A nanobody against a bacterial DUF4143 domain-containing protein

The starting design is a 114-residue nanobody that meets its target, a bacterial DUF4143 domain-containing protein, with all three CDR loops and part of its framework. All structures and binding effects described here are predicted by a model and are not experimental results.

Target sequence: MERHDISHPKALTDCVDHSLVSSVSSGILTNTGHLLENLVFTALRRLCPDISYYRTRGGREVDFIVTLRGRSRMLVQACESLAEPQTRKREISALSEAMEEQGLTDGTIVTRNEDERLETPGGVINILPAWRFLLELPESAE

Starting nanobody: QVQLVESGGGLVQVGGSLRLSCVVSGSIFSPLTVGWYRQAPGKRREMVADIDSGDSTNYAGSVKGRFTISRDNAKKTSYLQMNNVKPEDTGVYYCRLGLVVHYWGQGTQVTVSS

Co-folded model of the target and the binder:
């Protein structure tokens, strides 16, 4: 099964090391983007052990595709900020393409503090600050 | 077991009004976003409206000014007030609980006739 294909689960590889780096000093804050990705990964990992990268047929990447038991798949991006237009365009395009390929009505982009609901031809993209993303997750997978 | 039960659907004339209800059981309700989606035959399910725990609302452009979503946390219920309905509002209306992890109801039919 290869549409599901994670060649390299980047988020999984980096998780443990990021938590240790965050405890060092302020001079090492260059990993801020990885901290958000790790937060999202850790929250999703609590719900499901099967977390993968998703790569679309067009070669675009979405950070996380997750299947919770008895539910449809979830697509989740982690992106510190969508303020920069090219970043915004890239993240939205990748998620929209993945949503269409997976037949999903929604996808999520977790940000530091942006909150927006974006209608696209393929469905709704929920742009959520991290605190709201965490609030919207169930306490357990079942 | 989480269950969402929609009601209030039916036949309504163009320009008329209809109120849909969604009662949630088997789950916490207050902290979660609840929403309404609709699906016309041969089309994808589309968002109509949702309302978060702080009563902040979002509406699809096609229903702004005509539809109003509300929630009653004590009754674990969401309402969709549909005013000035149009033929394009015809479809099956689904309640959804959760913004990230979704629980769906089985839907209620709304048919707008001339």
């Amino acid at each position: 099964m290869e549409r599901h294909d994670i060649s390299h689960p980047k988020a999984l590889t980096d998780c443990v090391d990021h938590s240790l780096v965050s405890s060092v000093s302020s001079g090492i804050l260059t990993n801020t983007g990885h901290l958000l990705e790790n937060l999202v990964f850790t929250a999703l990992r609590r719900l499901c052990p099967d977390i993968s990268y998703y790569r679309t047929r067009g070669g675009r990447e979405v950070d996380f595709i997750v299947t919770l038991r008895g539910r449809s798949r979830m697509l989740v991006q982690a992106c510190e900020s969508l303020a920069e237009p090219q970043t915004r365009k890239r993240e939205i395009s990748a998620l929209s393409e993945a949503m269409e390929e997976q037949g999903l009505t929604d996808g999520t982009i977790v940000t530091r503090n942006e909150d927006e609901r974006l209608e696209t031809p393929g469905g709704v993209i929920n742009i959520l600050p991290a605190w709201r993303f965490l609030l919207e997750l169930p306490e357990s997978a079942e | 077991q989480v269950q969402l039960v929609e009601s209030g659907g039916g036949l309504v004339q163009v320009g008329g009004s209809l109120r849909l209800s969604c009662v949630v059981s088997g789950s916490i309700f207050s902290p979660l976003t609840v929403g309404w989606y609709r699906q016309a035959p041969g089309k994808r399910r589309e968002m109509v409206a949702d309302i978060d725990s702080g009563d902040s609302t979002n509406y699809a452009g096609s229903v702004k000014g005509r539809f109003t979503i509300s929630r009653d946390n004590a009754k674990k219920t969401s309402y969709l007030q549909m005013n000035n309905v149009k033929p394009e509002d015809t479809g099956v209306y689904y309640c959804r609980l959760g913004l990230v992890v979704h629980y769906w109801g089985q839907g209620t039919q709304v048919t707008v006739s001339s």

Residues are numbered sequentially along each chain, without an antibody numbering scheme. The nanobody's CDR1 and CDR3 converge on a target helix carrying Arg132, Phe133 and Glu136, and CDR3 extends over neighbouring strands and loops. From CDR2, Asp50 and Asp52 form salt bridges with target Arg117 and Arg132, while framework Tyr37 hydrogen-bonds to target Asp106. Each variant makes one mutation in the nanobody and is compared with the best design so far, initially this one.

1. Problem: Thr33 in CDR1 hydrogen-bonds to target Arg132 and Glu136, and its backbone also bonds to Glu136. What does Thr33Pro do? Solution: The variant ranks worse, and the model cannot place it reliably on the target. Proline has neither a hydroxyl nor a backbone NH, so it probably cannot maintain these bonds.

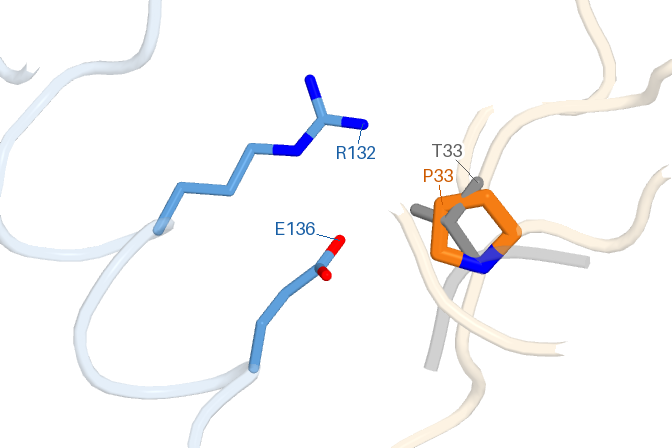
Thr33Pro beside target Arg132 and Glu136, with the old side chain in gray, the new one in orange and target residues in blue. The close-ups each come from a single predicted structure, whose polar contacts are dashed; the description keeps to bonds found in a majority of the models.

2. Problem: Leu99 in CDR3 rests against target Asn126, Leu128 and Glu136, with a backbone hydrogen bond to Glu136. How does Leu99Phe fare? Solution: It is expected to reduce affinity. Its position on the target is uncertain, but a rigid aromatic ring may fit poorly in a space that suits a branched leucine.

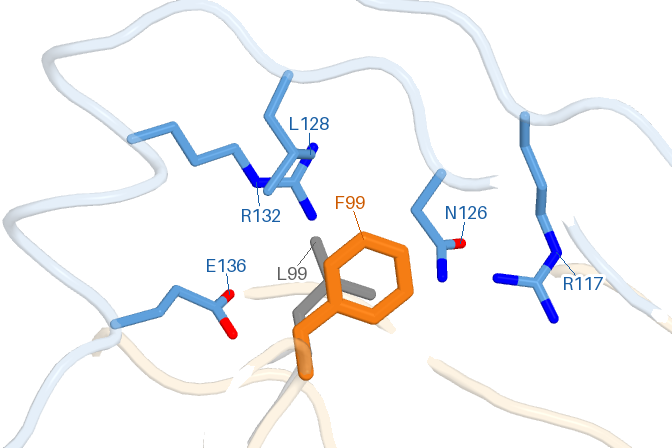
Leu99Phe with target Arg117, Asn126, Leu128, Arg132 and Glu136.

3. Problem: Pro31 in CDR1 only grazes target Leu135 and Glu136. What follows from Pro31Ile? Solution: The ranking is essentially unchanged, and proline stays. Isoleucine makes the same glancing contacts, suggesting that neither side chain contributes much at this edge of the interface.

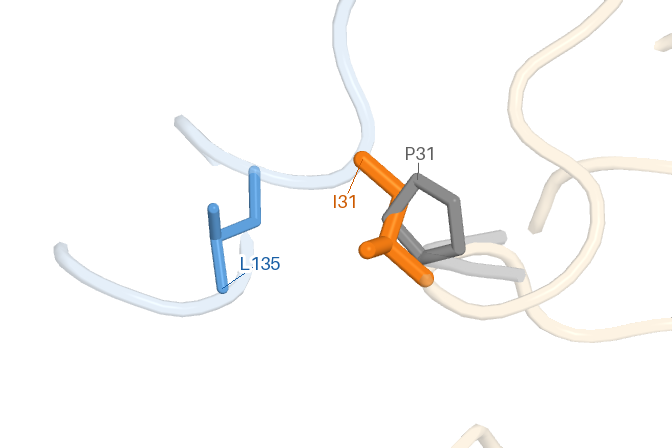
Pro31Ile next to target Leu135.

4. Problem: Thr33 makes hydrogen bonds to target Arg132 and Glu136. What is the effect of Thr33Phe? Solution: This variant is inferior by the score and has no dependable binding pose. Phenylalanine keeps the backbone NH but, like proline, lacks the hydroxyl, and it adds bulk. A small polar side chain seems to suit these charged neighbours.

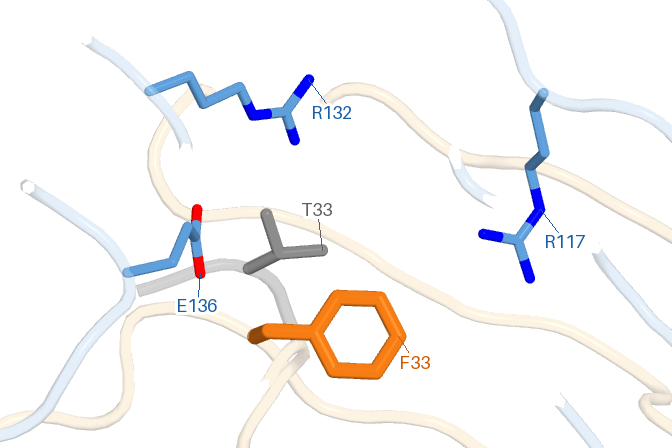
Thr33Phe with target Arg117, Arg132 and Glu136.

5. Problem: Arg96, at the base of CDR3, forms a salt bridge with target Asp106 but also lies near the like charge of target Arg117. How does Arg96Gln compare? Solution: The modelled interaction gets weaker, and the pose becomes uncertain. Neutral glutamine removes both attraction and repulsion, so whatever arginine supplies in charge or structural support apparently outweighs the cost of its positive neighbour.

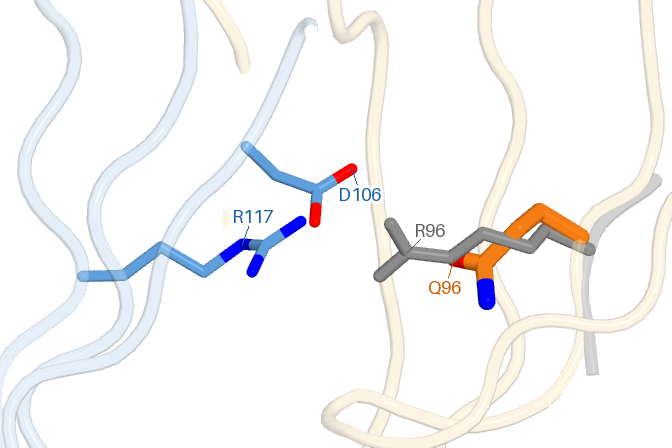
Arg96Gln near target Asp106 and Arg117.

6. Problem: Gly98 in CDR3 makes only faint contact with target Glu136. What happens with Gly98Ala? Solution: It ranks far worse, with no trustworthy placement on the target. So large an effect from a methyl group suggests that there is no room here, or that the loop needs a backbone shape that only glycine adopts easily.

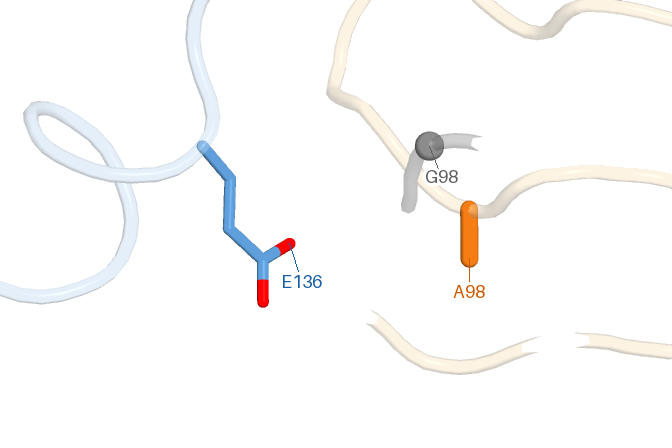
Gly98Ala beside target Glu136.

7. Problem: Asp52 in CDR2 forms a salt bridge with target Arg132. What does Asp52Asn change? Solution: It is expected to enhance affinity and becomes the best design so far. Asn52 merely brushes Arg132, and the nanobody's Tyr37 loses its hydrogen bond to target Asp106, so the contacts do not explain the gain. One possibility is that a neutral amide sits more comfortably opposite a helix that also carries acidic Glu136.

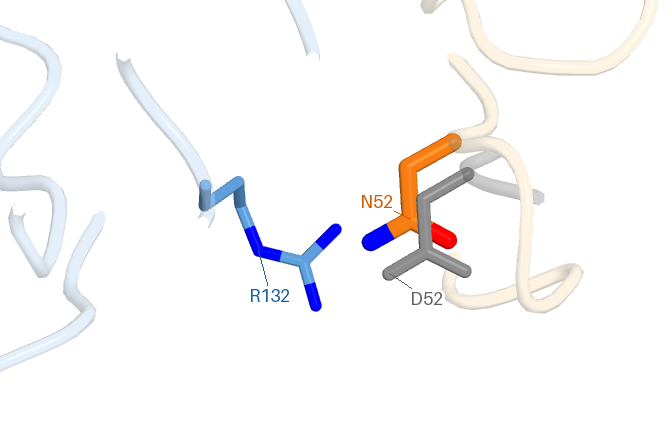
Asp52Asn near target Arg132.

8. Problem: In the design carrying Asn52, Asn58 in CDR2 lies just within reach of target Arg117. How does Asn58Gln perform? Solution: The variant ranks worse, so asparagine is kept. The longer glutamine settles against Arg117, and the nanobody's Val101 gains contact with target Arg71. These additions leave the decline unexplained and show that more contact need not mean a better design.

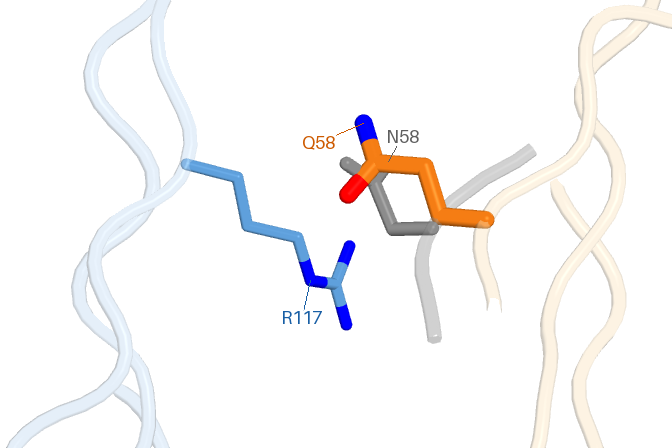
Asn58Gln beside target Arg117.

9. Problem: Gly98 still sits at the fringe of target Glu136. What comes of Gly98Asp? Solution: The modelled interaction gets much weaker, and no reliable pose emerges. Repulsion from Glu136 could contribute, but neutral alanine also fares badly, which points to the presence of a side chain as the shared difficulty.

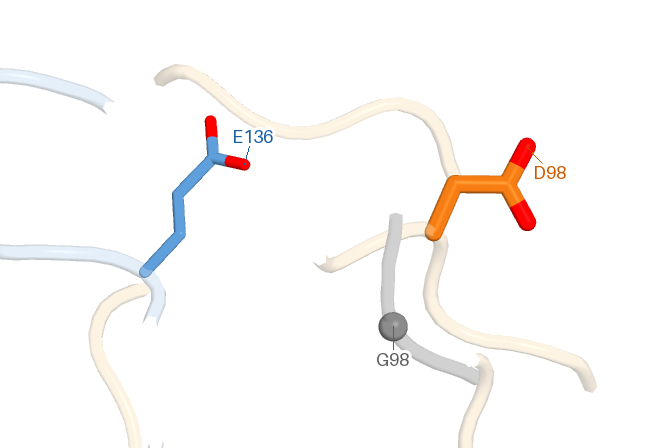
Gly98Asp near target Glu136.

10. Problem: Leu32 in CDR1 lies against target Glu136. What is the result of Leu32Lys? Solution: It is superior by the score and is carried forward with Asn52. Lys32 keeps the contact with Glu136, although the nanobody's Arg96 loses its salt bridge to target Asp106. Lysine plausibly suits this spot because its long hydrocarbon stem can replace leucine's surface while its positive tip complements an acidic stretch of the target.

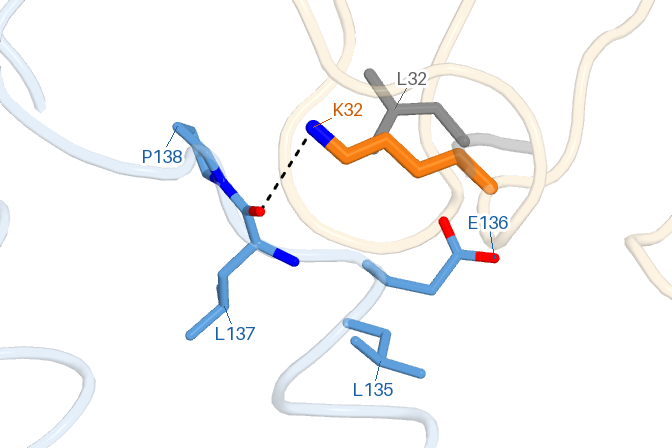
Leu32Lys with target Leu135, Glu136, Leu137 and Pro138.

11. Problem: With Lys32 and Asn52 in place, Gly98 remains in light contact with target Glu136. How does Gly98Arg fare? Solution: It is expected to reduce affinity sharply, and its placement is unreliable. Small, negative and positive side chains all rank far below glycine, so limited space or backbone geometry is a likelier cause than charge.

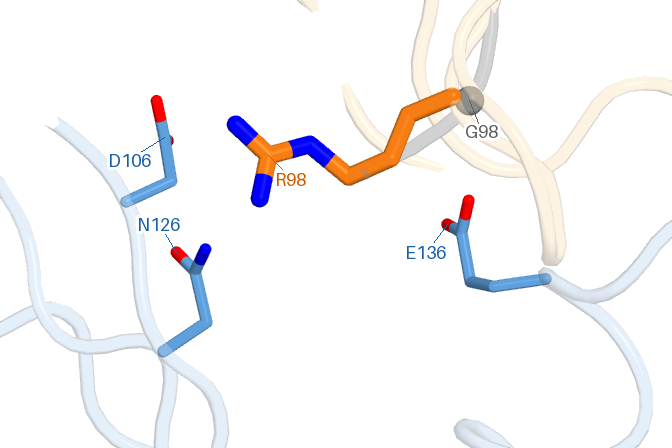
Gly98Arg, laid onto the earlier design's pose, with target Asp106, Asn126 and Glu136.

12. Problem: Val100 in CDR3 nestles against target Phe133, Glu136 and Leu137. What does Val100Pro do? Solution: This one ranks worse. Pro100 keeps Phe133 and reaches Thr108 but gives up Glu136 and Leu137. The nanobody's Pro31, Leu99 and His102 also lose packing against target Leu135, Glu136 and Asp106, respectively. A new hydrogen bond from Ser53 to target Arg132 and the restored Arg96 salt bridge do not compensate. Proline's ring probably reshapes the loop and loosens its fit to the helix.

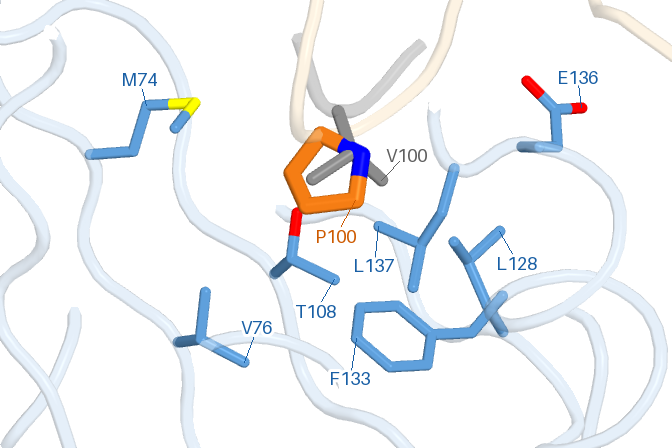
Val100Pro among target Met74, Val76, Thr108, Leu128, Phe133, Glu136 and Leu137.

13. Problem: Lys32 rests against target Glu136. How does Lys32Asn compare? Solution: It is far inferior by the score. Asn32 hydrogen-bonds to the backbone of Glu136, but the nanobody shifts and its Val100 loses contact with that residue. In the shifted pose, framework Arg44 bonds to the backbone of target Leu104 and Gly122, and Arg96 pairs with target Asp106. A short, neutral amide seems a poor substitute for lysine's reach and charge.

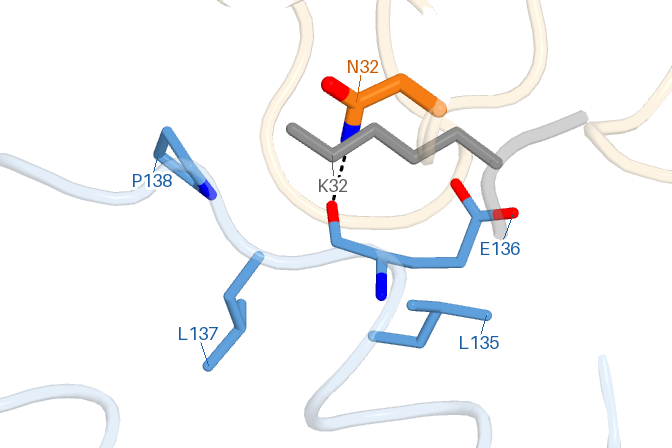
Lys32Asn with target Leu135, Glu136, Leu137 and Pro138.

14. Problem: In the best design so far, Arg96 has only marginal contact with target Asp106. What follows from Arg96Gly? Solution: The variant ranks far worse. Gly96 makes no lasting contact with the target, and the nanobody's His102 loses its contact with Asp106. Since glutamine is also unfavorable here, arginine may help support CDR3 or supply useful positive charge even without a salt bridge.

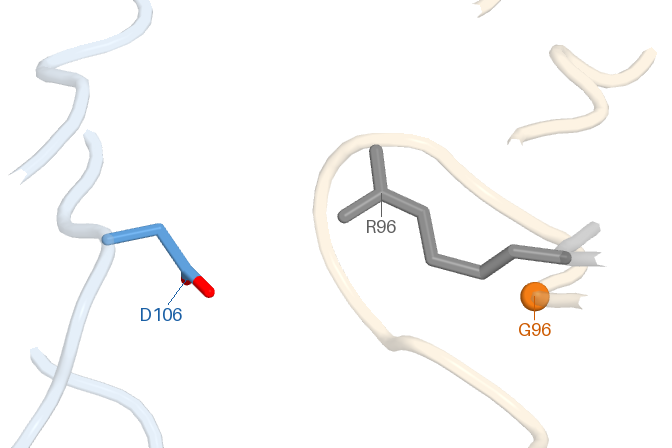
Arg96Gly near target Asp106.

15. Problem: Tyr103 in CDR3 touches target Arg71, Pro138 and Glu142, and hydrogen-bonds to Glu142. What is the effect of Tyr103Phe? Solution: Predicted affinity stays about level, and tyrosine is retained. Phe103 keeps only the contact with Pro138. The hydroxyl's bond appears to add little, perhaps because Glu142 is the last residue of the target chain and is likely to be mobile.

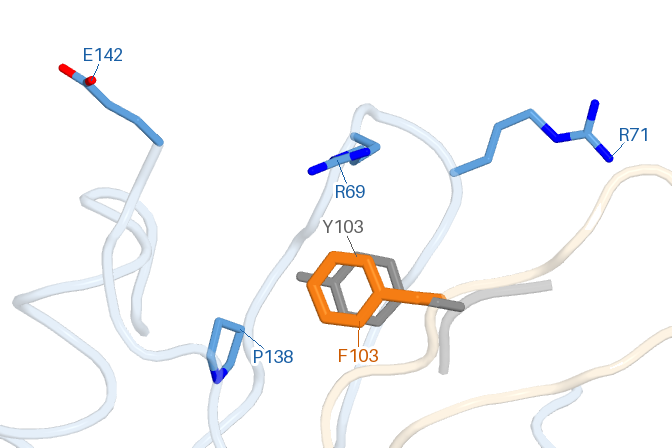
Tyr103Phe with target Arg69, Arg71, Pro138 and Glu142.

16. Problem: Lys32 lies along target Glu136. What happens with Lys32His? Solution: The modelled interaction gets far weaker. His32 still touches Glu136, but the nanobody's Ile28 loses contact with target Glu139. As with asparagine, Arg44 bonds to the backbone of target Gly122 and the Arg96 salt bridge returns. Histidine is rigid and mostly neutral, and the series suggests that this position prefers an aliphatic stem, ideally with a positive tip.

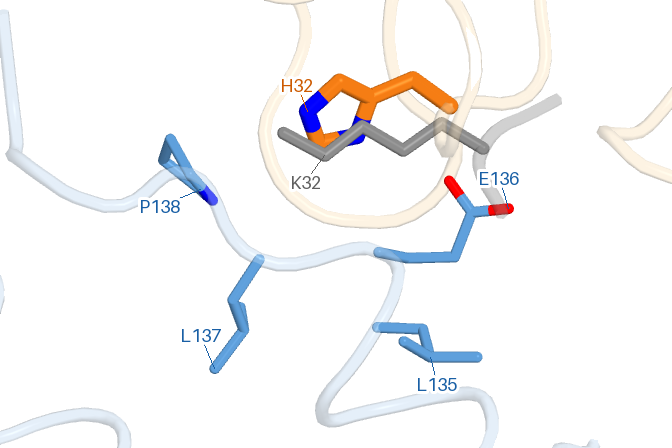
Lys32His with target Leu135, Glu136, Leu137 and Pro138.

17. Problem: Ile28 in CDR1 leans on Glu139, in the target loop after the helix. How does Ile28Ser perform? Solution: It ranks better and joins Lys32 and Asn52 in the best design so far. Ser28 hydrogen-bonds to Glu139, and the nanobody's Ser53 gains a hydrogen bond to target Arg132. A hydroxyl is probably a better partner for a carboxylate than isoleucine's hydrocarbon is.

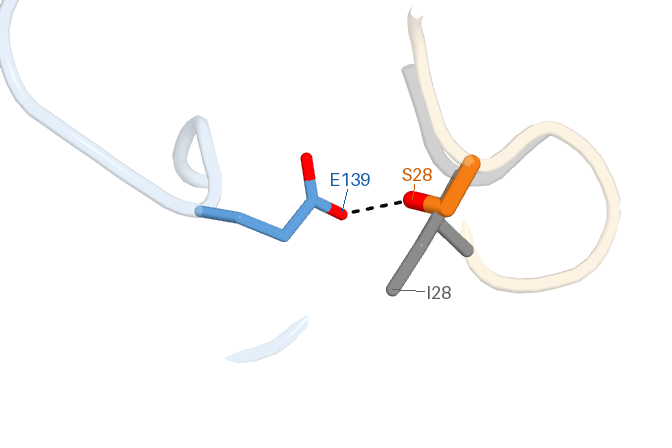
Ile28Ser beside target Glu139.

18. Problem: Leu99 sits against target Asn126, Leu128 and Glu136, with its backbone bonded to Glu136. What does Leu99Gln change? Solution: It is expected to reduce affinity, so leucine stays. Gln99 keeps the backbone bond and adds hydrogen bonds to Asn126, while the nanobody's Asp50 gains a salt bridge with target Arg117. However, Gln99 no longer packs against Leu128 or Glu136, and Val100 loses target Leu137. Together with the phenylalanine result, this suggests a site that needs both leucine's hydrophobicity and its shape.

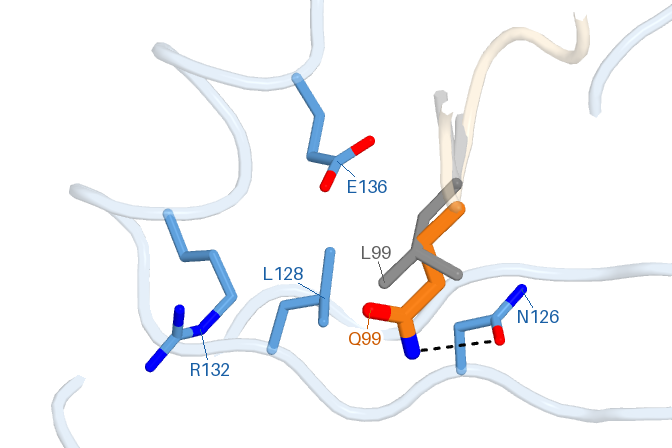
Leu99Gln with target Asn126, Leu128, Arg132 and Glu136.

The best design overall is Ile28Ser + Leu32Lys + Asp52Asn. It ranks far better than the starting design, and its interface is predicted with confidence.

Final nanobody: QVQLVESGGGLVQVGGSLRLSCVVSGSSFSPKTVGWYRQAPGKRREMVADINSGDSTNYAGSVKGRFTISRDNAKKTSYLQMNNVKPEDTGVYYCRLGLVVHYWGQGTQVTVSS

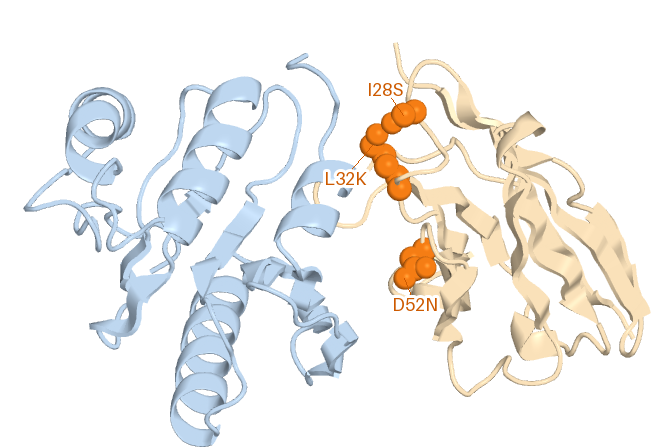
The final complex, with the target in pale blue, the nanobody in pale orange and the side chains that differ from the start as orange spheres.

The predictions favor a binder centred on target Glu136, holding it with hydrogen bonds from Thr33 and the backbone of Leu99. Beside it, they favor aliphatic side chains in CDR3: Leu99 against target Leu128, and Val100 against target Phe133 and Leu137. Val101, which no variant tests, extends this surface to target Leu68, Arg71, Met74 and Pro138. Gly98 and Arg96 appear essential to the fit despite having little direct contact.

Along the target's acidic edge, the predictions favor a small hydroxyl at nanobody position 28 and a long, positive side chain at 32. In the final model, Ser28 hydrogen-bonds to target Glu139, and Lys32 forms a salt bridge with it while resting on Glu136. In CDR2, they favor neutral asparagine at 52, with Ser53 bonding to target Arg132 and Asn58 meeting target Arg117. Positions 31 and 103 tolerate the hydrophobic replacements tried.

The changes to avoid, by these predictions, are adding a side chain at 98, proline at 33 or 100, phenylalanine at 33 or 99, asparagine or histidine at 32, glutamine at 58, 96 or 99, and glycine at 96. Extra polar contacts are no sure guide, since several variants gain a salt bridge or hydrogen bond yet rank worse.